A methionine sits at the heart of our site, on a helix of a bacterial type II secretion system GspF domain-containing protein. Facing it is a 65-residue minibinder with two helices.

Here is the target: MPVYTWVGRARGGEIRKGEIEAANEAQVRLQLRRLRVIPTKIKAKPKDISEYLPFLKPKIAHKDVVIFTRQFATMIDAGLPLVQGLDILAKQQENRSLQRILTEIKEDVEKGSTFAEALEKHPKLFDKLYVNMVAAGEVGGIYCYL

And our starting binder: GDDDDDDDDEEELERLYYNYLAAQYFYQLYARRFRRNGGSRRARRAIRKARKLLKKMEKRFREKQ

This is the structural model for those sequences.
């Protein structure tokens, strides 16, 4: 249940302040009325942003996948190992959802999954044709996993 | 379900377009590495598969447009 901070005037003009637990501001006002306090300020106490994480998770745009792919292909072409390229690109992501997914892919590859297998776990970003394109490169020996 | 996300046709077109662009980057990478590797049978097979996939993705994008 949310916690509110409040400031109000008690009977006789005395200024009081405190904290009160209530479902919403209306309930805060009701409780203060029962205490014969006229509120002058009611403010919801800040919550840790992580409590909102499920509906605050950033959406990943399809353009972000393309940008990642371009940067990734450049790194692989320059000779970087797969895991190193994934680590660098994951750490550069401003989008926290994409950062998490790329980190998970890196960790899966570190545990012995192929790149294609790791991508298959995230089908909202990497559809079957994308995964099959990666798999073609694996057959061709393109990727240095190390 | 039956495409109850059909009101997302514009998002689907965007997804197809960007997936097609991403596939082009993979194809270019494979083509460059194939040239360096001297055309091994594995590399030729990979390039042929990649080109076929790229053409399939292009067809899907055009059909949706």
């Amino acid at each position: 249940m949310p916690v509110y901070t409040w400031v109000g005037r008690a009977r006789g003009g005395e200024i009081r302040k405190g904290e009160i637990e209530a479902a919403n501001e209306a309930q805060v006002r009701l409780q203060l009325r029962r205490l014969r306090v006229i509120p002058t300020k009611i403010k919801a106490k800040p919550k840790d942003i992580s409590e909102y994480l499920p509906f605050l998770k950033p959406k990943i745009a399809h353009k972000d996948v393309v940008i990642f792919t371009r940067q990734f292909a450049t790194m692989i072409d320059a000779g970087l190992p797969l895991v190193q390229g994934l680590d660098i690109l994951a750490k550069q992501q401003e989008n926290r959802s994409l950062q998490r997914i790329l980190t998970e892919i890196k960790e899966d590859v570190e545990k012995g999954s192929t790149f294609a297998e790791a991508l298959e776990k995230h089908p909202k970003l990497f559809d079957k044709l994308y995964v099959n394109m990666v798999a073609a490169g694996e057959v061709g020996g393109i990727y240095c996993y190390l | 379900g039956d495409d109850d996300d059909d009101d997302d046709d514009e998002e689907e077109l965007e997804r197809l377009y960007y997936n097609y662009l991403a596939a082009q980057y993979f194809y270019q990478l494979y083509a460059r590495r194939f040239r360096r590797n001297g055309g091994s049978r594995r590399a030729r097979r990979a390039i042929r598969k990649a080109r076929k996939l790229l053409k399939k993705m292009e067809k899907r994008f055009r059909e949706k447009q």

That methionine is the target's Met133, part of a largely nonpolar surface flanked by Asp77 and Asp127. Every structure here is modeled, and every binding outcome is predicted rather than measured.

## Design 1: A23W/Y30P

With A23W/Y30P, the binder is predicted to hold the target far less firmly. No reliable complex emerges. The binder's Tyr30 normally hydrogen-bonds to the target's Tyr143 and Met133 backbone. Proline can't do that and disrupts helices, though the bulky tryptophan may contribute too.

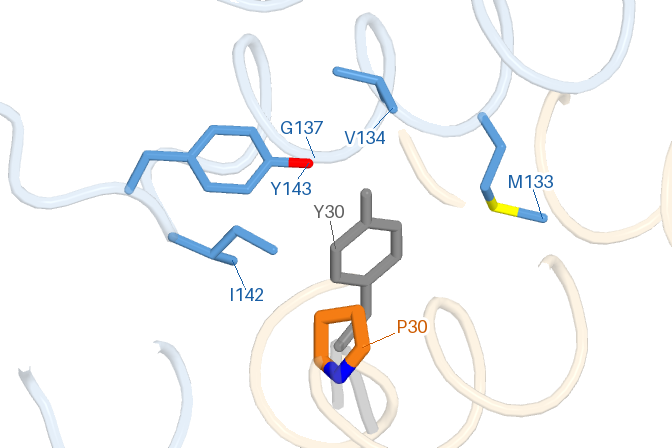
Y30P near target Met133 and Tyr143, with the old side chain gray, the new one orange and target residues blue. Each close-up shows one of several predicted models, with close polar atoms joined by dashes; only those that persist from model to model count as bonds in the text.

## Design 2: L21V/A22L/F26V

In the presence of L21V/A22L/F26V, modeled binding appears greatly diminished, again without a trustworthy pose. Leucine may crowd the target's Thr69 and Tyr130, where alanine fits, and valines suit helices poorly.

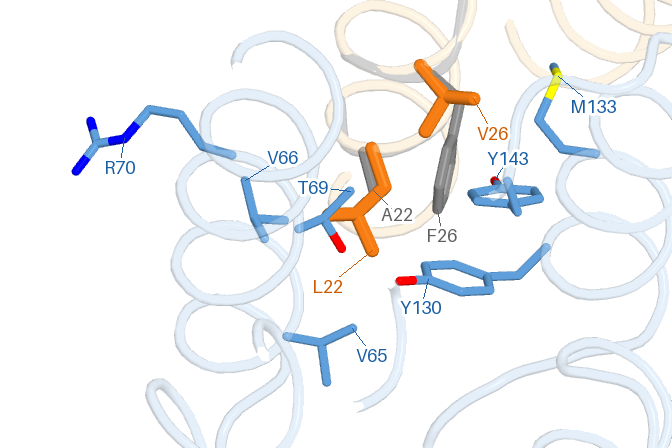
F26V and A22L, laid onto the earlier pose, near target Thr69, Tyr130 and Met133.

## Design 3: F26L/F61Y

The prediction classes F26L/F61Y as affinity-enhancing, making this our running best. Binder Leu26 still touches the target's Thr69, Tyr130 and Met133 but gives up Phe72 and Val134, while position 61 makes no lasting contact either way. These contacts don't readily explain the gain.

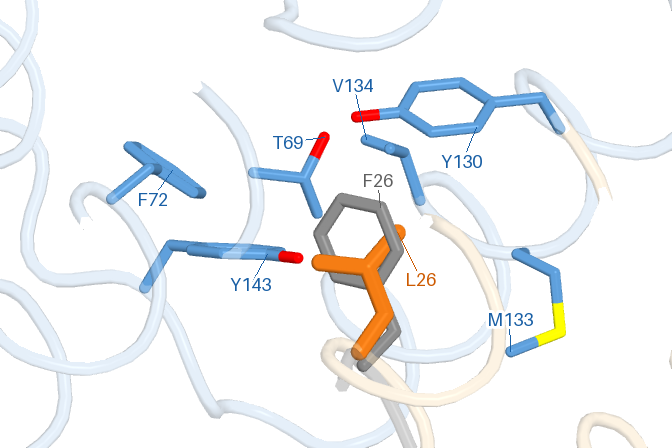
F26L among target Thr69, Phe72, Tyr130 and Met133.

## Design 4: Y30V/L54A

If Y30V/L54A is introduced, binding is expected to weaken sharply. Valine loses both of the tyrosine's hydrogen bonds and only grazes the target's Gly137 and Ile142, while alanine hardly reaches Met133. Together they probably leave this patch underfilled.

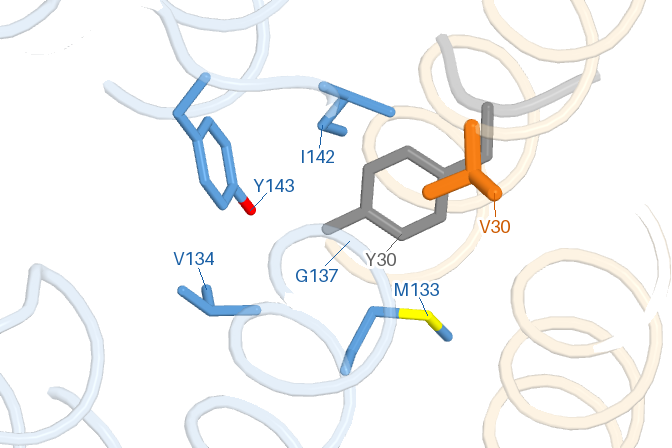
Y30V facing target Gly137, Ile142 and Tyr143.

## Design 5: N19M/K56A/K59R

With N19M/K56A/K59R, the modeled binder holds on more firmly, and all three carry forward. Binder Met19 trades hydrogen bonds for packing against target Val65, and binder Arg15 regains a salt bridge to target Asp127. Either could help; the other two new residues make little or no contact.

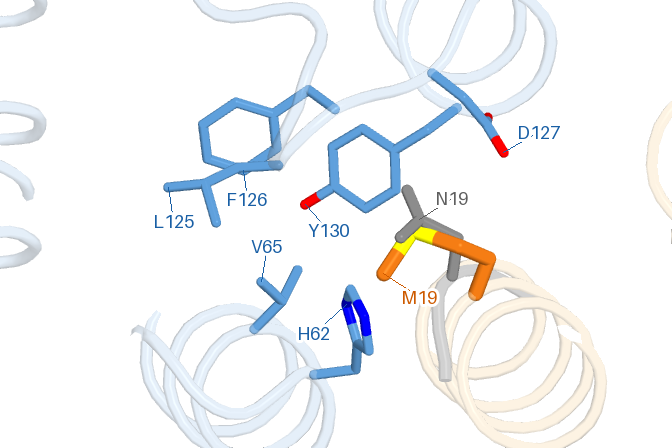
N19M near target Val65, Leu125 and Asp127.

## Design 6: R15H/Y18N/M57K

Given R15H/Y18N/M57K, computed binding appears much weaker. The salt bridge to target Asp127 passes from binder position 15 to Lys57, and binder Arg60 loses its own. Putting a charge against the target's nonpolar Leu129 may be costly, but we can't separate the three replacements.

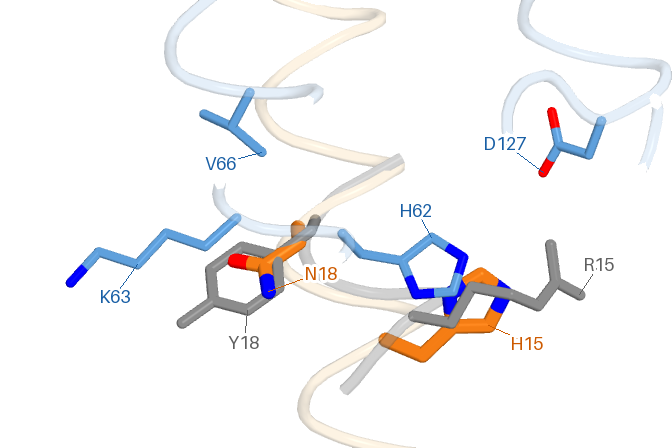
Y18N and R15H beside target His62, Lys63, Val66 and Asp127.

## Design 7: A23G/R33Q

A23G/R33Q comes out as affinity-enhancing in the prediction and becomes the running best. Binder Gln33 hydrogen-bonds to the target's Asp77 instead of the Ile76 backbone. Glycine eases off target Met133, perhaps letting the helices settle, since binder Met19 and Met57 now reach target Tyr130.

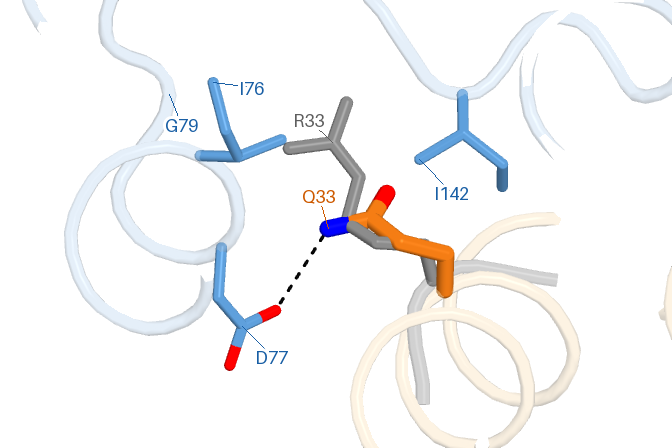
R33Q beside target Ile76, Asp77 and Ile142.

## Design 8: E11H/Y30D/K49H

Introduce E11H/Y30D/K49H, and predicted binding falls steeply, leaving no dependable complex. A short, charged aspartate probably suits the tyrosine's largely nonpolar niche badly. Once again, though, position 30 isn't changing alone.

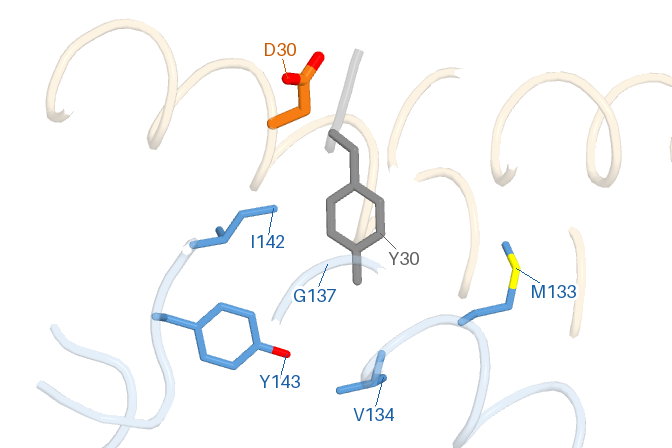
Y30D near target Met133, Ile142 and Tyr143.

## Design 9: Y18S/L54V

With Y18S/L54V, the binder is predicted to hold about as firmly, so the running best stands. Serine keeps the target's His62 but lets go of Lys63 and Val66. That packing may be dispensable, or offset by valine's closer contact with target Met133.

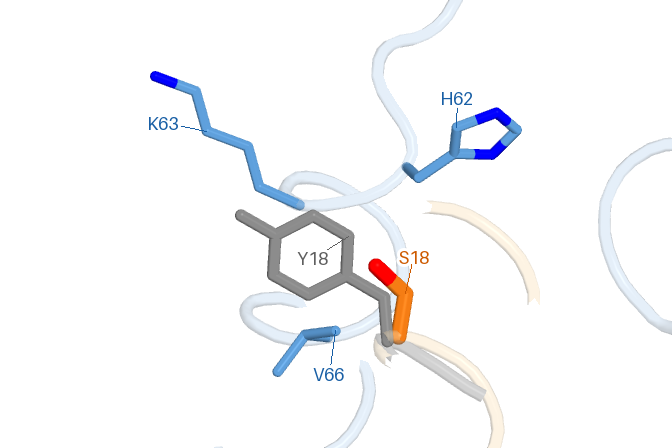
Y18S opposite target His62, Lys63 and Val66.

## Design 10: M19N/A56E/K64A

In the presence of M19N/A56E/K64A, modeled binding appears essentially unaffected, and nothing carries forward. Binder Asn19 swaps packing for a hydrogen bond to target Asp127. So methionine may not, by itself, explain the earlier gain.

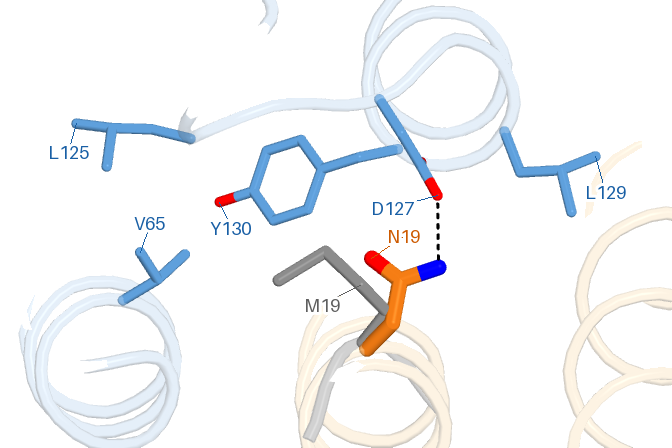
M19N near target Val65, Asp127 and Tyr130.

## Design 11: E11Y/L26Y/A56W

The computed verdict on E11Y/L26Y/A56W is affinity-reducing. Binder Tyr26 reaches the target's Phe72 and Val134 and hydrogen-bonds to Tyr130, but position 11 loses its salt bridge to target Lys59. Notice that added contacts needn't improve a design.

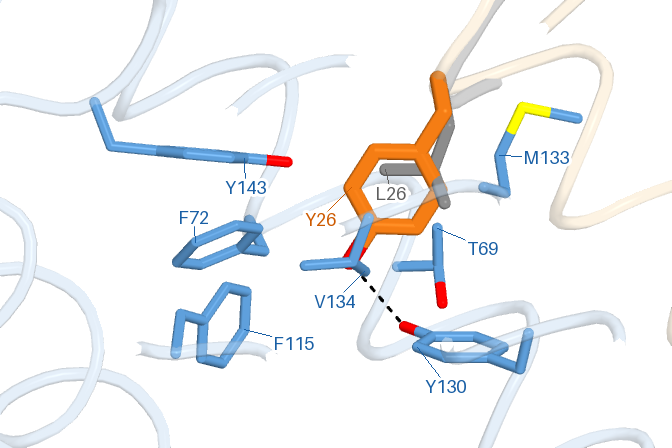
L26Y among target Phe72, Tyr130 and Val134.

## Design 12: L29K/R36K

If L29K/R36K goes in, binding is expected to weaken. Binder Lys29 gains a salt bridge to the target's Asp77 but abandons Ile76 and Ile142, while binder Lys36 loses arginine's hold on Asp77. The new charge pair apparently can't repay those losses.

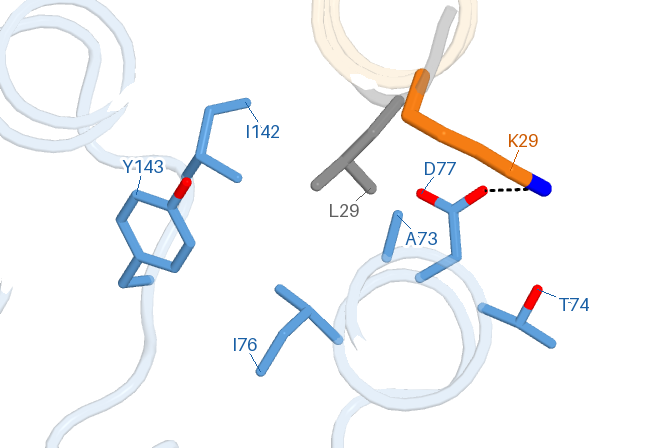
L29K near target Ile76, Asp77 and Ile142.

## Design 13: M19Y/Y27M/M57L

With M19Y/Y27M/M57L, the predicted grip is far looser. Binder Tyr19 actually adds contacts, but Leu57 misses the target's Tyr130 and Met133, and the salt bridge to target Lys59 disappears. Methionine's reach at 57 may matter, though it isn't tested alone.

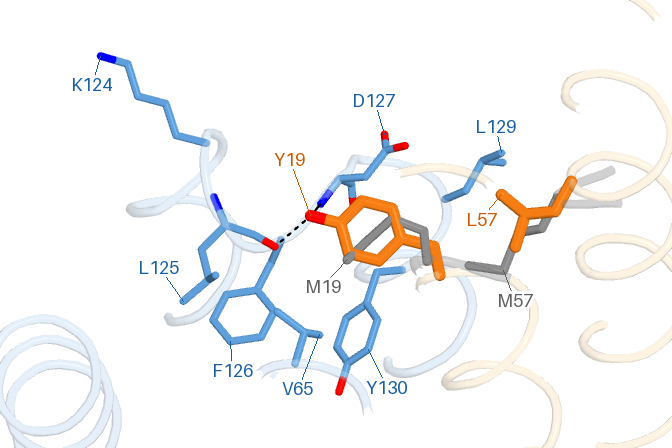
M19Y and M57L near target Leu125, Leu129 and Tyr130, with the old binder laid onto the new pose.

## Design 14: M19Q/Y25D

Under M19Q/Y25D, computed binding appears about the same, and we keep the running best. Glutamine hydrogen-bonds to the target backbone at Leu125 and Asp127, and aspartate pairs with target Arg70. Polar contacts plausibly make up for lost packing here.

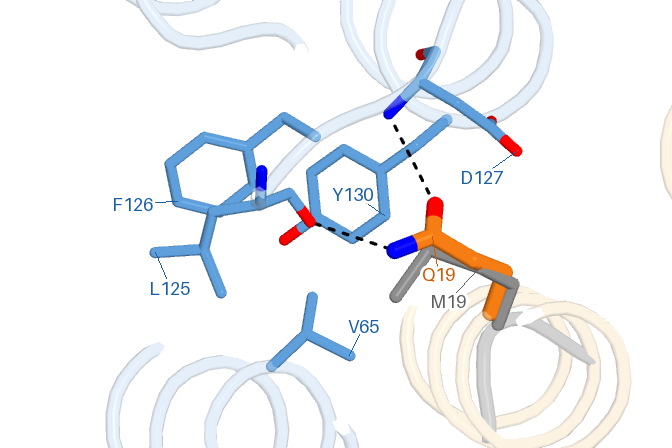
M19Q beside target Leu125 and Asp127.

## Design 15: L21Y/Y27V/A46F

L21Y/Y27V/A46F is predicted to be strongly affinity-reducing. The new residues rest on the target's Val66, Met133 and Ala136, respectively, so the contacts don't explain the drop. Crowding by the rings is one possibility.

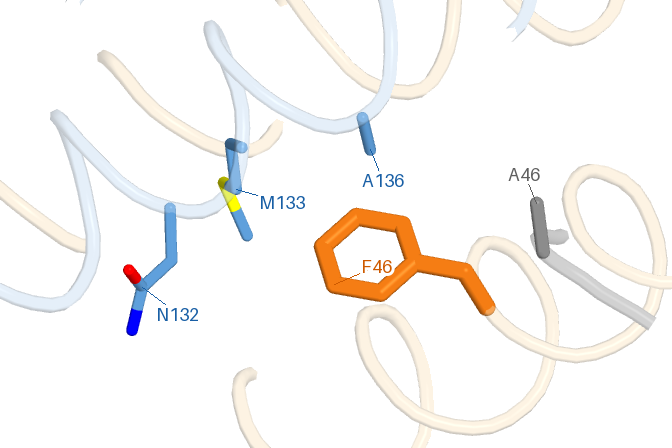
A46F near target Asn132, Met133 and Ala136, with the old binder laid onto the new pose.

## Design 16: Y25R/L26Y

If Y25R/L26Y is introduced, predicted binding stays about the same, and neither replacement is kept. Binder Arg25 brings a like charge near target Arg70, while Tyr26 again hydrogen-bonds to target Tyr130. The effects may cancel, or both may be small.

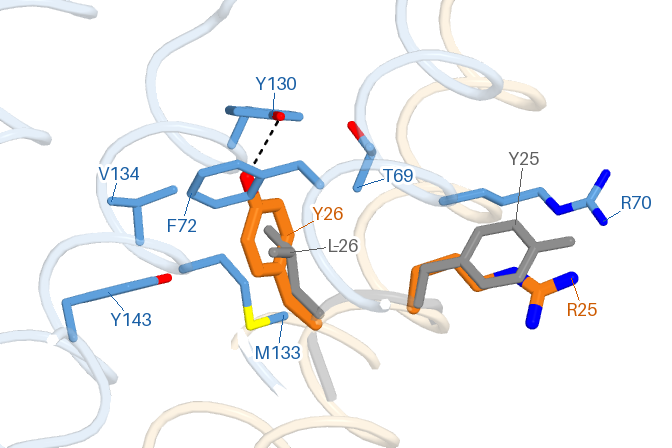
L26Y and Y25R near target Arg70, Phe72 and Tyr130.

## What this target wants

Our overall best is design 7, carrying N19M/A23G/F26L/R33Q/K56A/K59R/F61Y. Its interface is confidently modeled, and it is predicted to bind far better than the start.

Here is its sequence: GDDDDDDDDEEELERLYYMYLAGQYLYQLYARQFRRNGGSRRARRAIRKARKLLKAMERRYREKQ

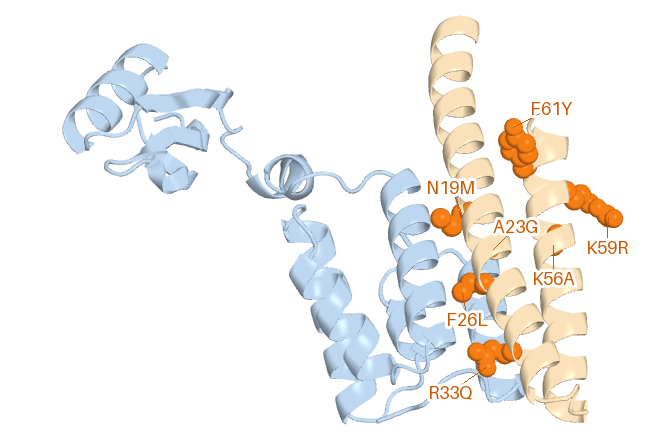
The final complex, with the target pale blue, the binder pale orange and side chains that differ from the start as orange spheres.

The predictions favor a nonpolar center: binder Tyr30 against target Met133 and Tyr143, Leu26 and Met57 against target Tyr130 and Met133, and Leu29 against target Ile76 and Ile142. Around it, they favor polar partners for the target's aspartates, with Arg32, Gln33 and Arg36 meeting Asp77, and Arg15 and Arg60 meeting Asp127. Binder positions 18, 19 and 25 look more forgiving of polar replacements.

Because the replacements come in groups, these preferences remain inferences. Still, the predictions argue against charges at binder positions 29 and 57, against extra bulk at 22, 23 and 46, and above all against giving up Tyr30.